Q: The target is a VRR-NUC domain-containing protein from Bacillota: MRESTLERRLEREVRRLGGKAPKWVSPGNRGVPDRLVILPGGRTVYVELKAPGKPLQPLQRKWAKTLQELGHEVYKIDSNDDIDRFIAEVSGKAGDAR

The starting binder is a nanobody: AVQLQASGGGFVQPGGSLRLSCAASGFGSGNYTMGWFRQAPGKEREFVSAIRWRGGITYYADSVKGRFTISRDNSKNTVYLQMNSLRAEDTATYYCAASEVYLTRSPSDVYWGQGTQVTVSS

Here is the predicted structure of the unmutated complex.
């Protein structure tokens, strides 16, 4: 499965929740997460999309650590199952999806 | 340095219970997802359970749902795995794990603790 397939599905599923999942590009800040997932209710989370089994790059791990230390949430998604779990969690159905 | 100290393994009869503990240090402000994986001899390391630092949301492998309960004591940076109704199939080395990101199941995206042996046998 390719990363671009996961990107298109993520965008679609987030739109179905009433949100947006724009690509995040920050000149001068290499390794920022791929996507901002902006949801109703003022919630924004960060998403790193990867091809299956691919680890985070060192700069991406550093950014994820920085964001979580500032109280933000970063998800790594490398499969359709991860998208399912992510959508359940951010829609408030995480307990039901277990 | 990031360190995870696991404890609580042992021998138990089928149907018995054990509680594993994992204390974390070296994570700065300590906002990490923490959890457990296990590895039986000759098998790949498999996910068992995790708990998020925010919201207390818990995750379980299907094979342990209803029998294992993960919990977290934020004041001690410690997670616990209460294992009830243990079966021979639960015999494995159990590893504490932590990550800066949610949902990763990749071994390369986690910090690993040492293993603690759980043996379920008559």
């Amino acid at each position: 499965m390719r990363e671009s397939t996961l990107e298109r599905r993520l965008e679609r599923e987030v739109r179905r929740l009433g949100g947006k999942a724009p690509k995040w590009v920050s000149p001068g800040n290499r390794g920022v997460p791929d996507r901002l997932v902006i949801l109703p209710g003022g919630r924004t989370v960060y998403v790193e999309l990867k091809a299956p089994g691919k680890p985070l790059q060192p700069l991406q791990r550093k950014w994820a650590k920085t964001l979580q230390e500032l109280g933000h949430e970063v998800y790594k998604i490398d499969s359709n199952d991860d998208i399912d779990r992510f959508i359940a969690e951010v829609s408030g159905k995480a307990g039901d999806a277990r | 340095a990031v360190q995870l100290q696991a404890s609580g393994g042992g021998f138990v009869q089928p149907g018995g219970s054990l509680r594993l503990s994992c204390a974390a240090s070296g994570f700065g402000s300590g906002n990490y997802t923490m959890g457990w994986f296990r590895q039986a001899p000759g098998k790949e390391r498999e996910f068992v359970s995790a708990i998020r630092w925010r919201g207390g949301i818990t995750y379980y492998a299907d094979s342990v749902k209803g029998r294992f309960t993960i919990s977290r004591d934020n004041s001690k940076n410690t997670v616990y795995l209460q294992m009830n109704s243990l079966r021979a199939e639960d015999t494995a080395t159990y590893y504490c794990a932590a990550s800066e990101v949610y949902l990763t199941r990749s071994p390369s995206d986690v910090y690993w603790g040492q293993g603690t042996q759980v043996t379920v046998s008559s």

Where do they meet?

A: The binder's CDR3 pairs with the target strand spanning E73 to K76 and reaches the neighboring helices, while CDR2 meets target E73 and E89. Numbering is sequential along each chain, not by an antibody scheme. All structures and outcomes here are computed, not measured.

Q: Compare each variant with the best design so far. Is binding preserved, improved or reduced following L103V/D109E, that is, the binder swaps L103->V/D109->E?

A: L103 rests against target Y75, R85 and F86; D109 bonds to target K76 and the L56 backbone. Predicted binding is greatly reduced. No reliable pose emerges, and neither swap can be blamed alone.

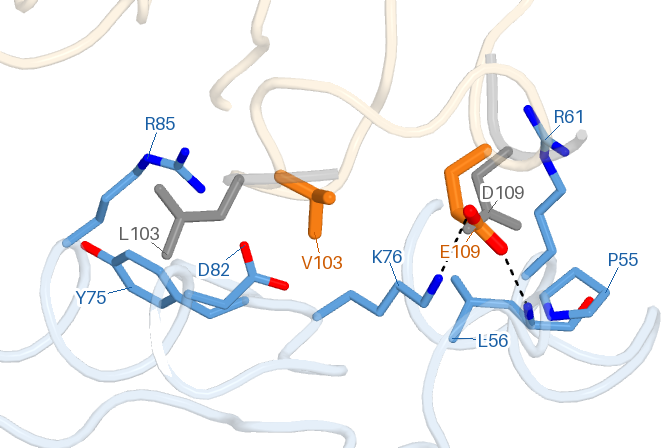
L103->V/D109->E near target L56, Y75 and K76, with old side chains gray, new ones orange and target residues blue. Each close-up shows one of several predicted models, with close polar atoms joined by dashes; the discussion ignores those that don't recur across predictions.

Q: Does I57->Y/V110->Y damage binding?

A: I57 touches target E89 and A94; V110 grazes target R61. Predicted binding improves, and both swaps carry forward. The tyrosines still meet E89 and R61, while binder Y59 gains target R85, and binder T104 and S106 gain target K76. The benefit may therefore be indirect.

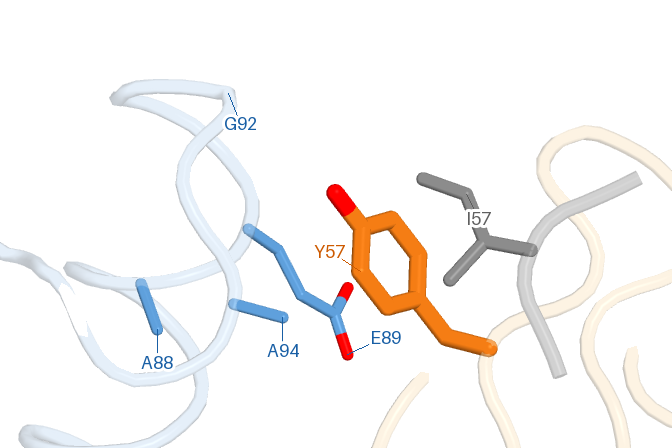
I57->Y beside target E89 and A94.

Q: Would R52->K make a stronger or weaker candidate?

A: R52 forms salt bridges with target E73 and E89 and hydrogen-bonds to Y75. The variant is predicted to be equivalent, so arginine stays. Lysine loses E73 but keeps the other two, which apparently suffices.

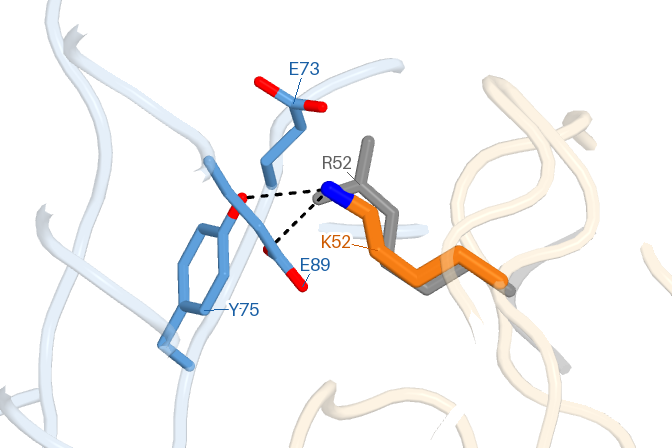
R52->K among target E73, Y75 and E89.

Q: If T104->Q were made, would binding suffer?

A: T104 leans on target K76. Yes, predicted binding suffers. Glutamine finds no lasting partner, and binder S106 loses its hydrogen bond to K76, suggesting that the longer side chain unsettles the loop.

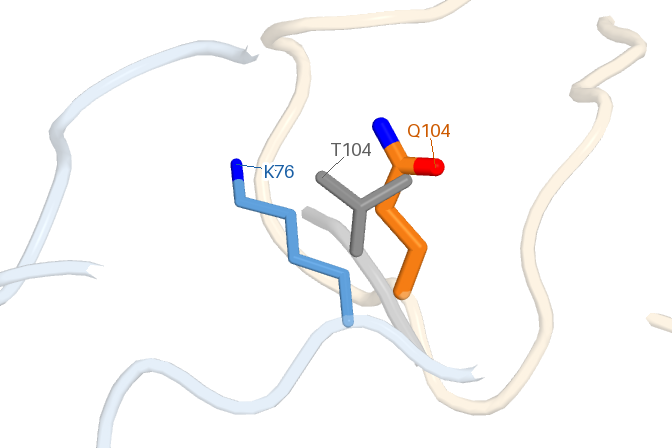
T104->Q beside target K76.

Q: Imagine N31->Y/D109->N. How would affinity compare?

A: N31's backbone bonds to target Q68; D109 engages target P55, L56, R61 and K76. Expected affinity is far lower, with no dependable pose. Losing the charge that pairs with K76 may matter, though the swaps are not separated.

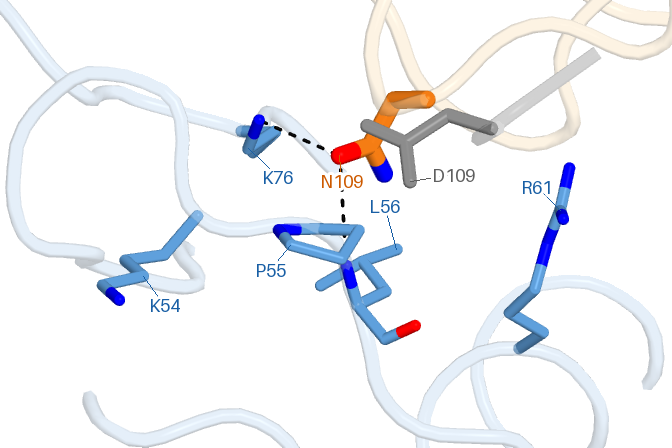
D109->N near target L56, R61 and K76.

Q: Does the D109->Y variant bind less or more avidly?

A: D109 links target K76 and the L56 backbone. The prediction is far less avidly, with no convincing placement. A bulky, neutral ring probably cannot replace a compact carboxylate here.

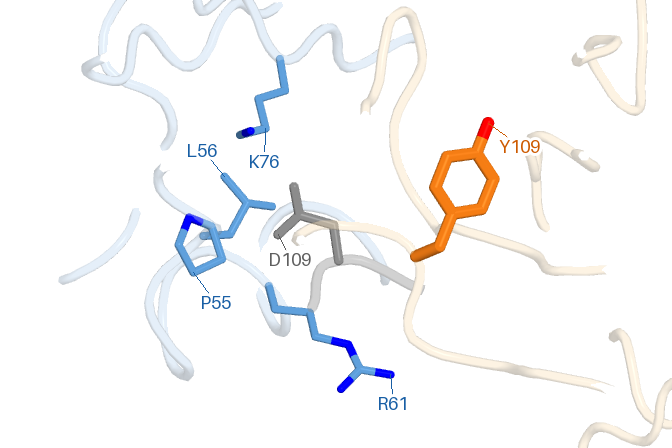
D109->Y near target P55, L56 and K76.

Q: Is binding preserved, improved or reduced following G30->D?

A: G30 only brushes target Q68 and E69. Predicted binding is improved, and the swap is kept. Aspartate makes no stable contact itself, but binder S29 gains hydrogen bonds to Q68. Replacing flexible glycine may help shape CDR1.

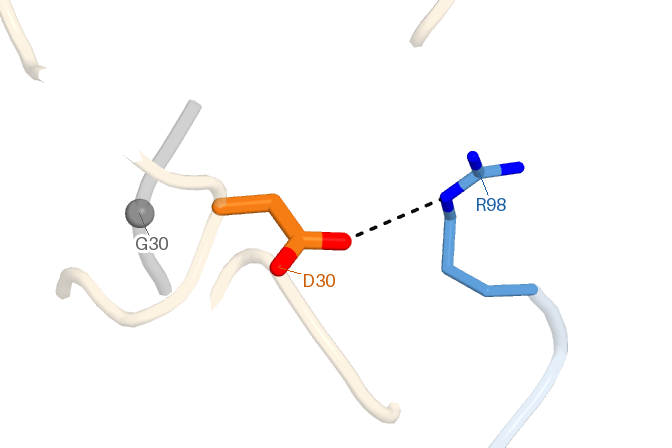
G30->D with target R98, the old binder laid onto the new pose.

Q: With D30 in place, does T104->Q damage binding?

A: T104 still lies against target K76. It does; modelled binding suffers greatly. Glutamine keeps that contact this time, while contacts shift in CDR1 and CDR3. Both glutamine variants suggest that threonine matters for loop shape, beyond touching K76.

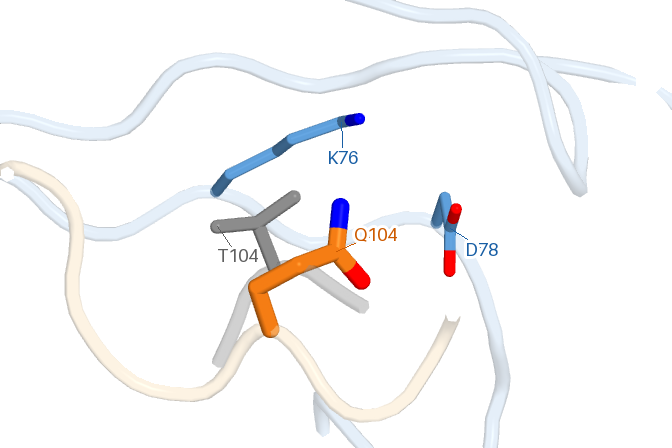
T104->Q near target K76 and D78.

Q: Would Y110->T be stronger or weaker?

A: Y110 scarcely reaches target R61. The variant is predicted to be much weaker and has no settled pose. So slight a contact does not explain this.

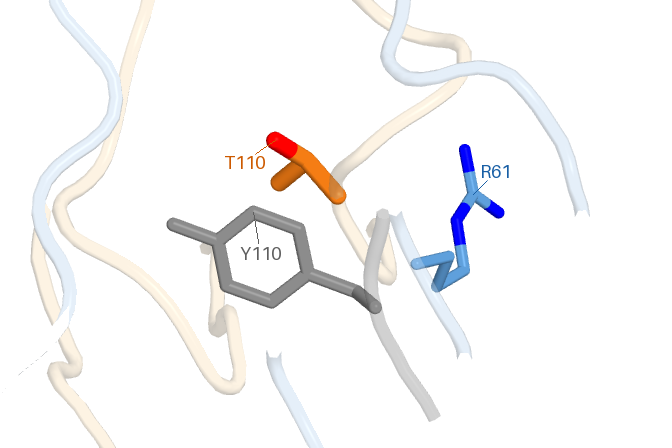
Y110->T beside target R61.

Q: If D109->Y were made in the design carrying D30, would binding suffer?

A: D109 retains its contacts with target P55, L56, R61 and K76. Yes, predicted binding suffers severely. Again no reliable pose forms, so the CDR1 gains apparently cannot compensate.

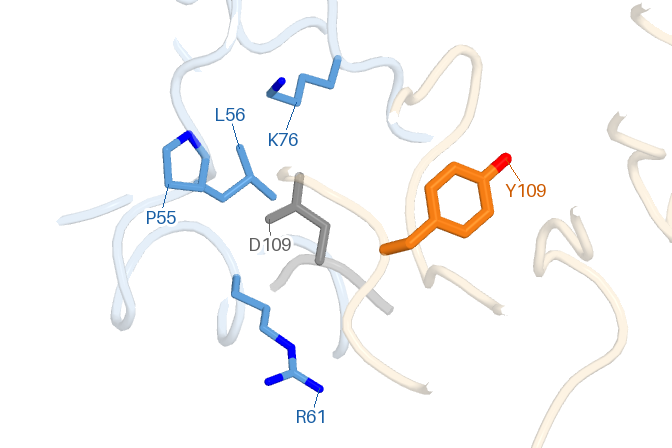
D109->Y among target L56, R61 and K76.

Q: How would affinity compare with L103->I/R105->G?

A: L103 nestles among target Y75, D82, R85 and F86; R105 forms salt bridges with target D78 and D82. Computed affinity is far lower. Isoleucine keeps leucine's partners and glycine loses both bridges, but either swap could be responsible.

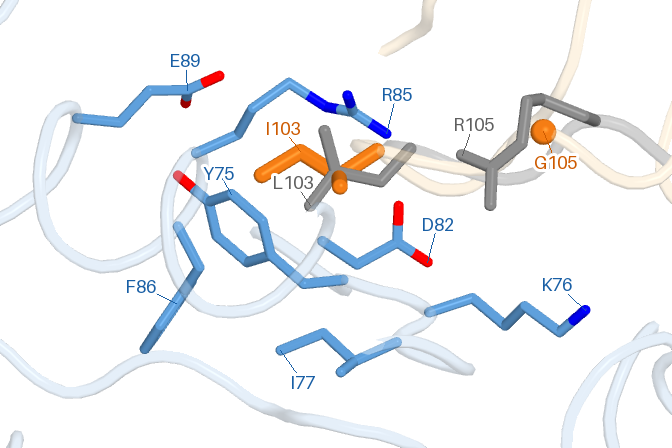
L103->I/R105->G near target Y75, D82, R85 and F86.

Q: Does S108->F/D109->R bind less or more avidly?

A: S108's backbone bonds to target R61, and D109 pairs with target K76. Far less avidly, by prediction, and without a trustworthy pose. Arginine plausibly repels those positive residues; phenylalanine's bulk may contribute.

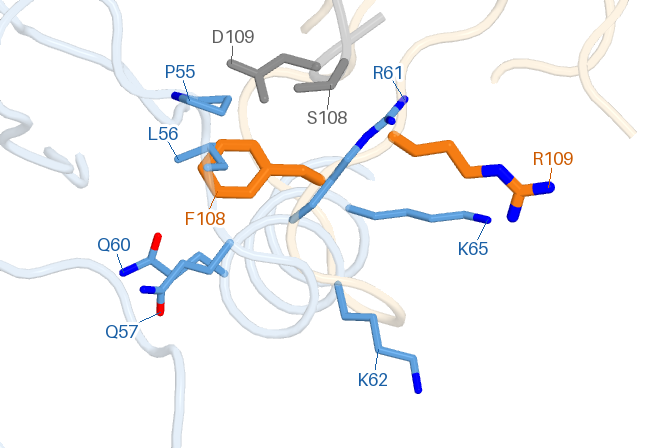
S108->F/D109->R laid onto the earlier design's pose, near target P55, L56 and R61.

Q: Is binding preserved, improved or reduced with L103->I alone?

A: L103 sits between target Y75 and the helix bearing D82, R85 and F86. Predicted binding is sharply reduced. Isoleucine touches the same residues, but binder R105 loses its bridge to target D78. Branching next to the backbone may fit poorly and disturb the loop.

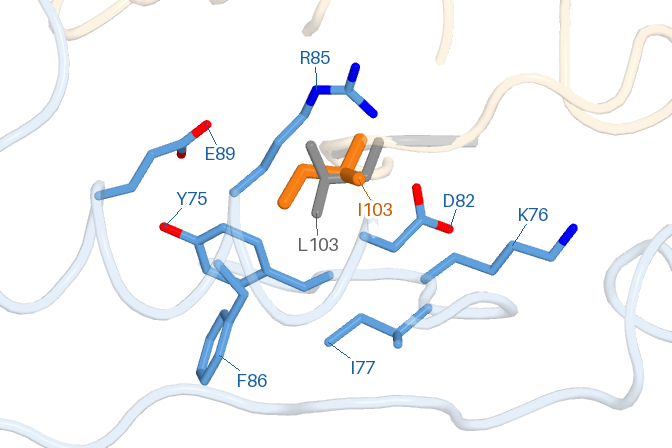
L103->I among target Y75, D82, R85 and F86.

Q: Does G55->K/V101->W damage binding?

A: G55 grazes target D96; V101 contacts target L56, V74, Y75 and K76. It does; predicted binding falls steeply. Lysine only brushes target E73, while tryptophan adds target E48, Q60 and A64. Binder L103 and R105 each lose a partner, so the large ring may displace CDR3, though its effect is not isolated.

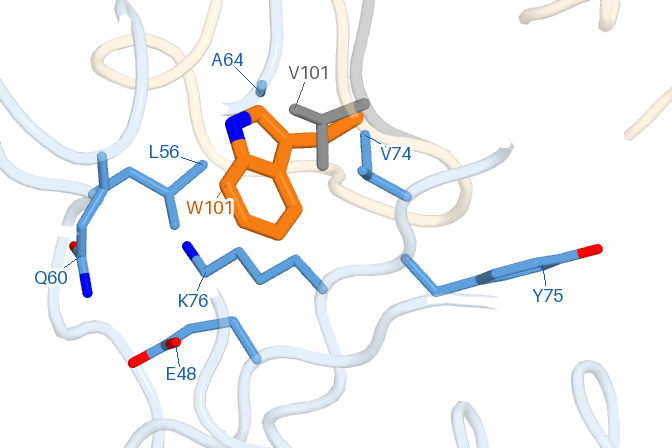
V101->W among target E48, L56, Q60, A64 and V74.

Q: Would Y32->L be stronger or weaker?

A: Y32 now hardly touches target Q68. Neither; the variant is predicted to be equivalent, and tyrosine stays. Leucine is just as peripheral, which probably explains the tolerance.

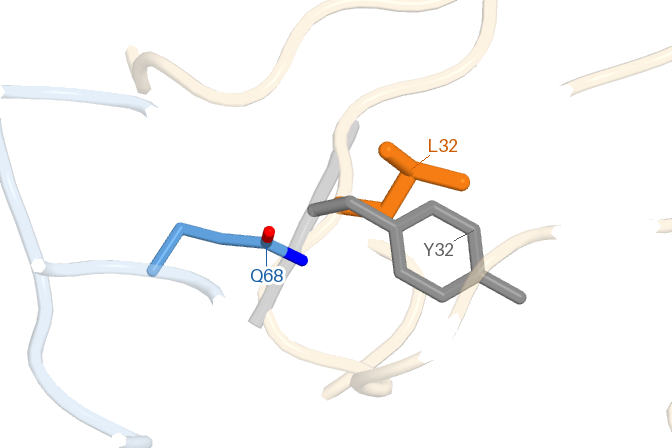
Y32->L beside target Q68.

Q: If L103->V/S108->F were made, would binding suffer?

A: L103 meets target Y75, D82, R85 and F86; S108's backbone bonds to target R61. Yes, predicted binding suffers greatly. Phenylalanine keeps that bond and adds target P55, but valine no longer reaches F86. Valine branches like isoleucine and may share its problem, although either swap could contribute.

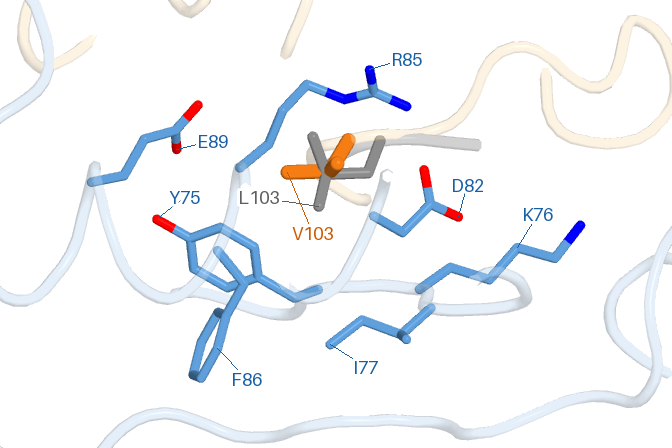
L103->V near target Y75, R85 and F86.

Q: Imagine only E100->D. How would affinity compare?

A: E100 forms a salt bridge with target R61 and touches target K65 and Q68. Predicted affinity is higher, and the swap is kept. Aspartate gives up the bridge, lies against target A64, K65 and Q68, and hydrogen-bonds to Q68. The shorter acid seems to suit this helix better.

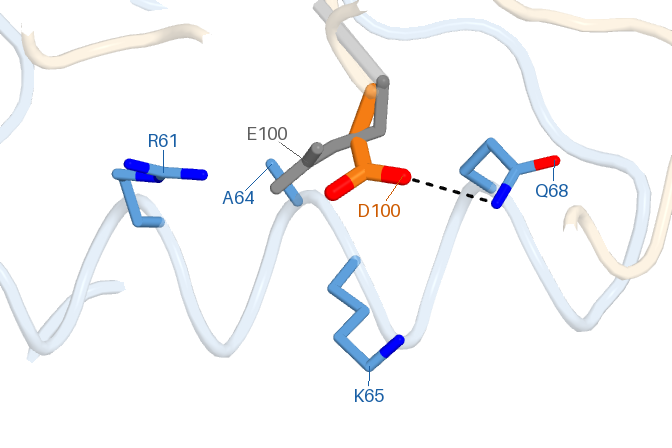
E100->D near target R61, A64, K65 and Q68.

Q: Does Y102->M/Y110->E bind less or more avidly?

A: Y102 lies over target E73 and Y75, pairing backbones with V74 and K76; Y110 skims target R61. Far less avidly is the prediction, with no credible pose. Losing Y102's ring may weaken the strand pairing, but position 110 is also sensitive on its own.

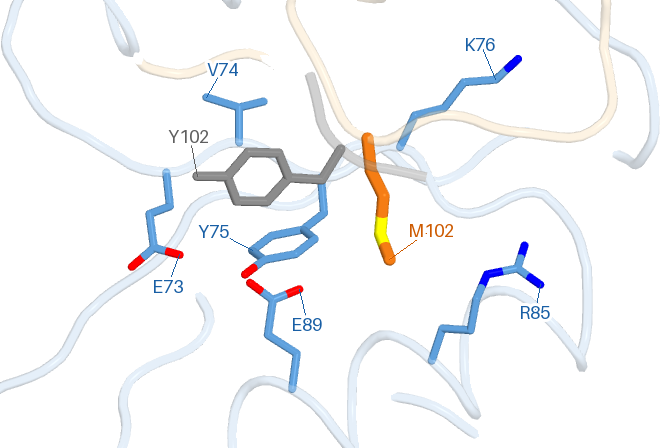
Y102->M along target E73, V74, Y75 and K76.

Q: Which design ranks best overall?

A: The one carrying G30->D/I57->Y/E100->D/V110->Y, predicted to bind far better than the start: AVQLQASGGGFVQPGGSLRLSCAASGFGSDNYTMGWFRQAPGKEREFVSAIRWRGGYTYYADSVKGRFTISRDNSKNTVYLQMNSLRAEDTATYYCAASDVYLTRSPSDYYWGQGTQVTVSS

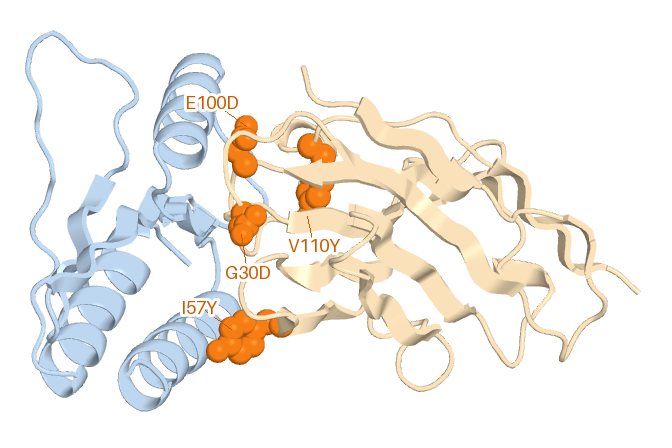
The final complex, with the target pale blue, the binder pale orange and side chains that differ from the start as orange spheres.

Q: What does this target want from a binder?

A: The predictions favor a CDR3 paired with the target strand, with compact V101, aromatic Y102, and leucine at 103 against target Y75 and F86. They favor threonine at 104 and aspartate at 109 around target K76, and a short acid at 100 beside target Q68. In CDR2, either arginine or lysine serves at 52, facing target E89. Binder D30 and the Y57/Y110 pair also help, perhaps indirectly.

The predictions disfavor isoleucine at 103, glutamine at 104, tyrosine at 109 and threonine at 110. Every variant replacing L103 or D109 ranks far lower, and bulk at 101 is suspect, even though it touches more of the target.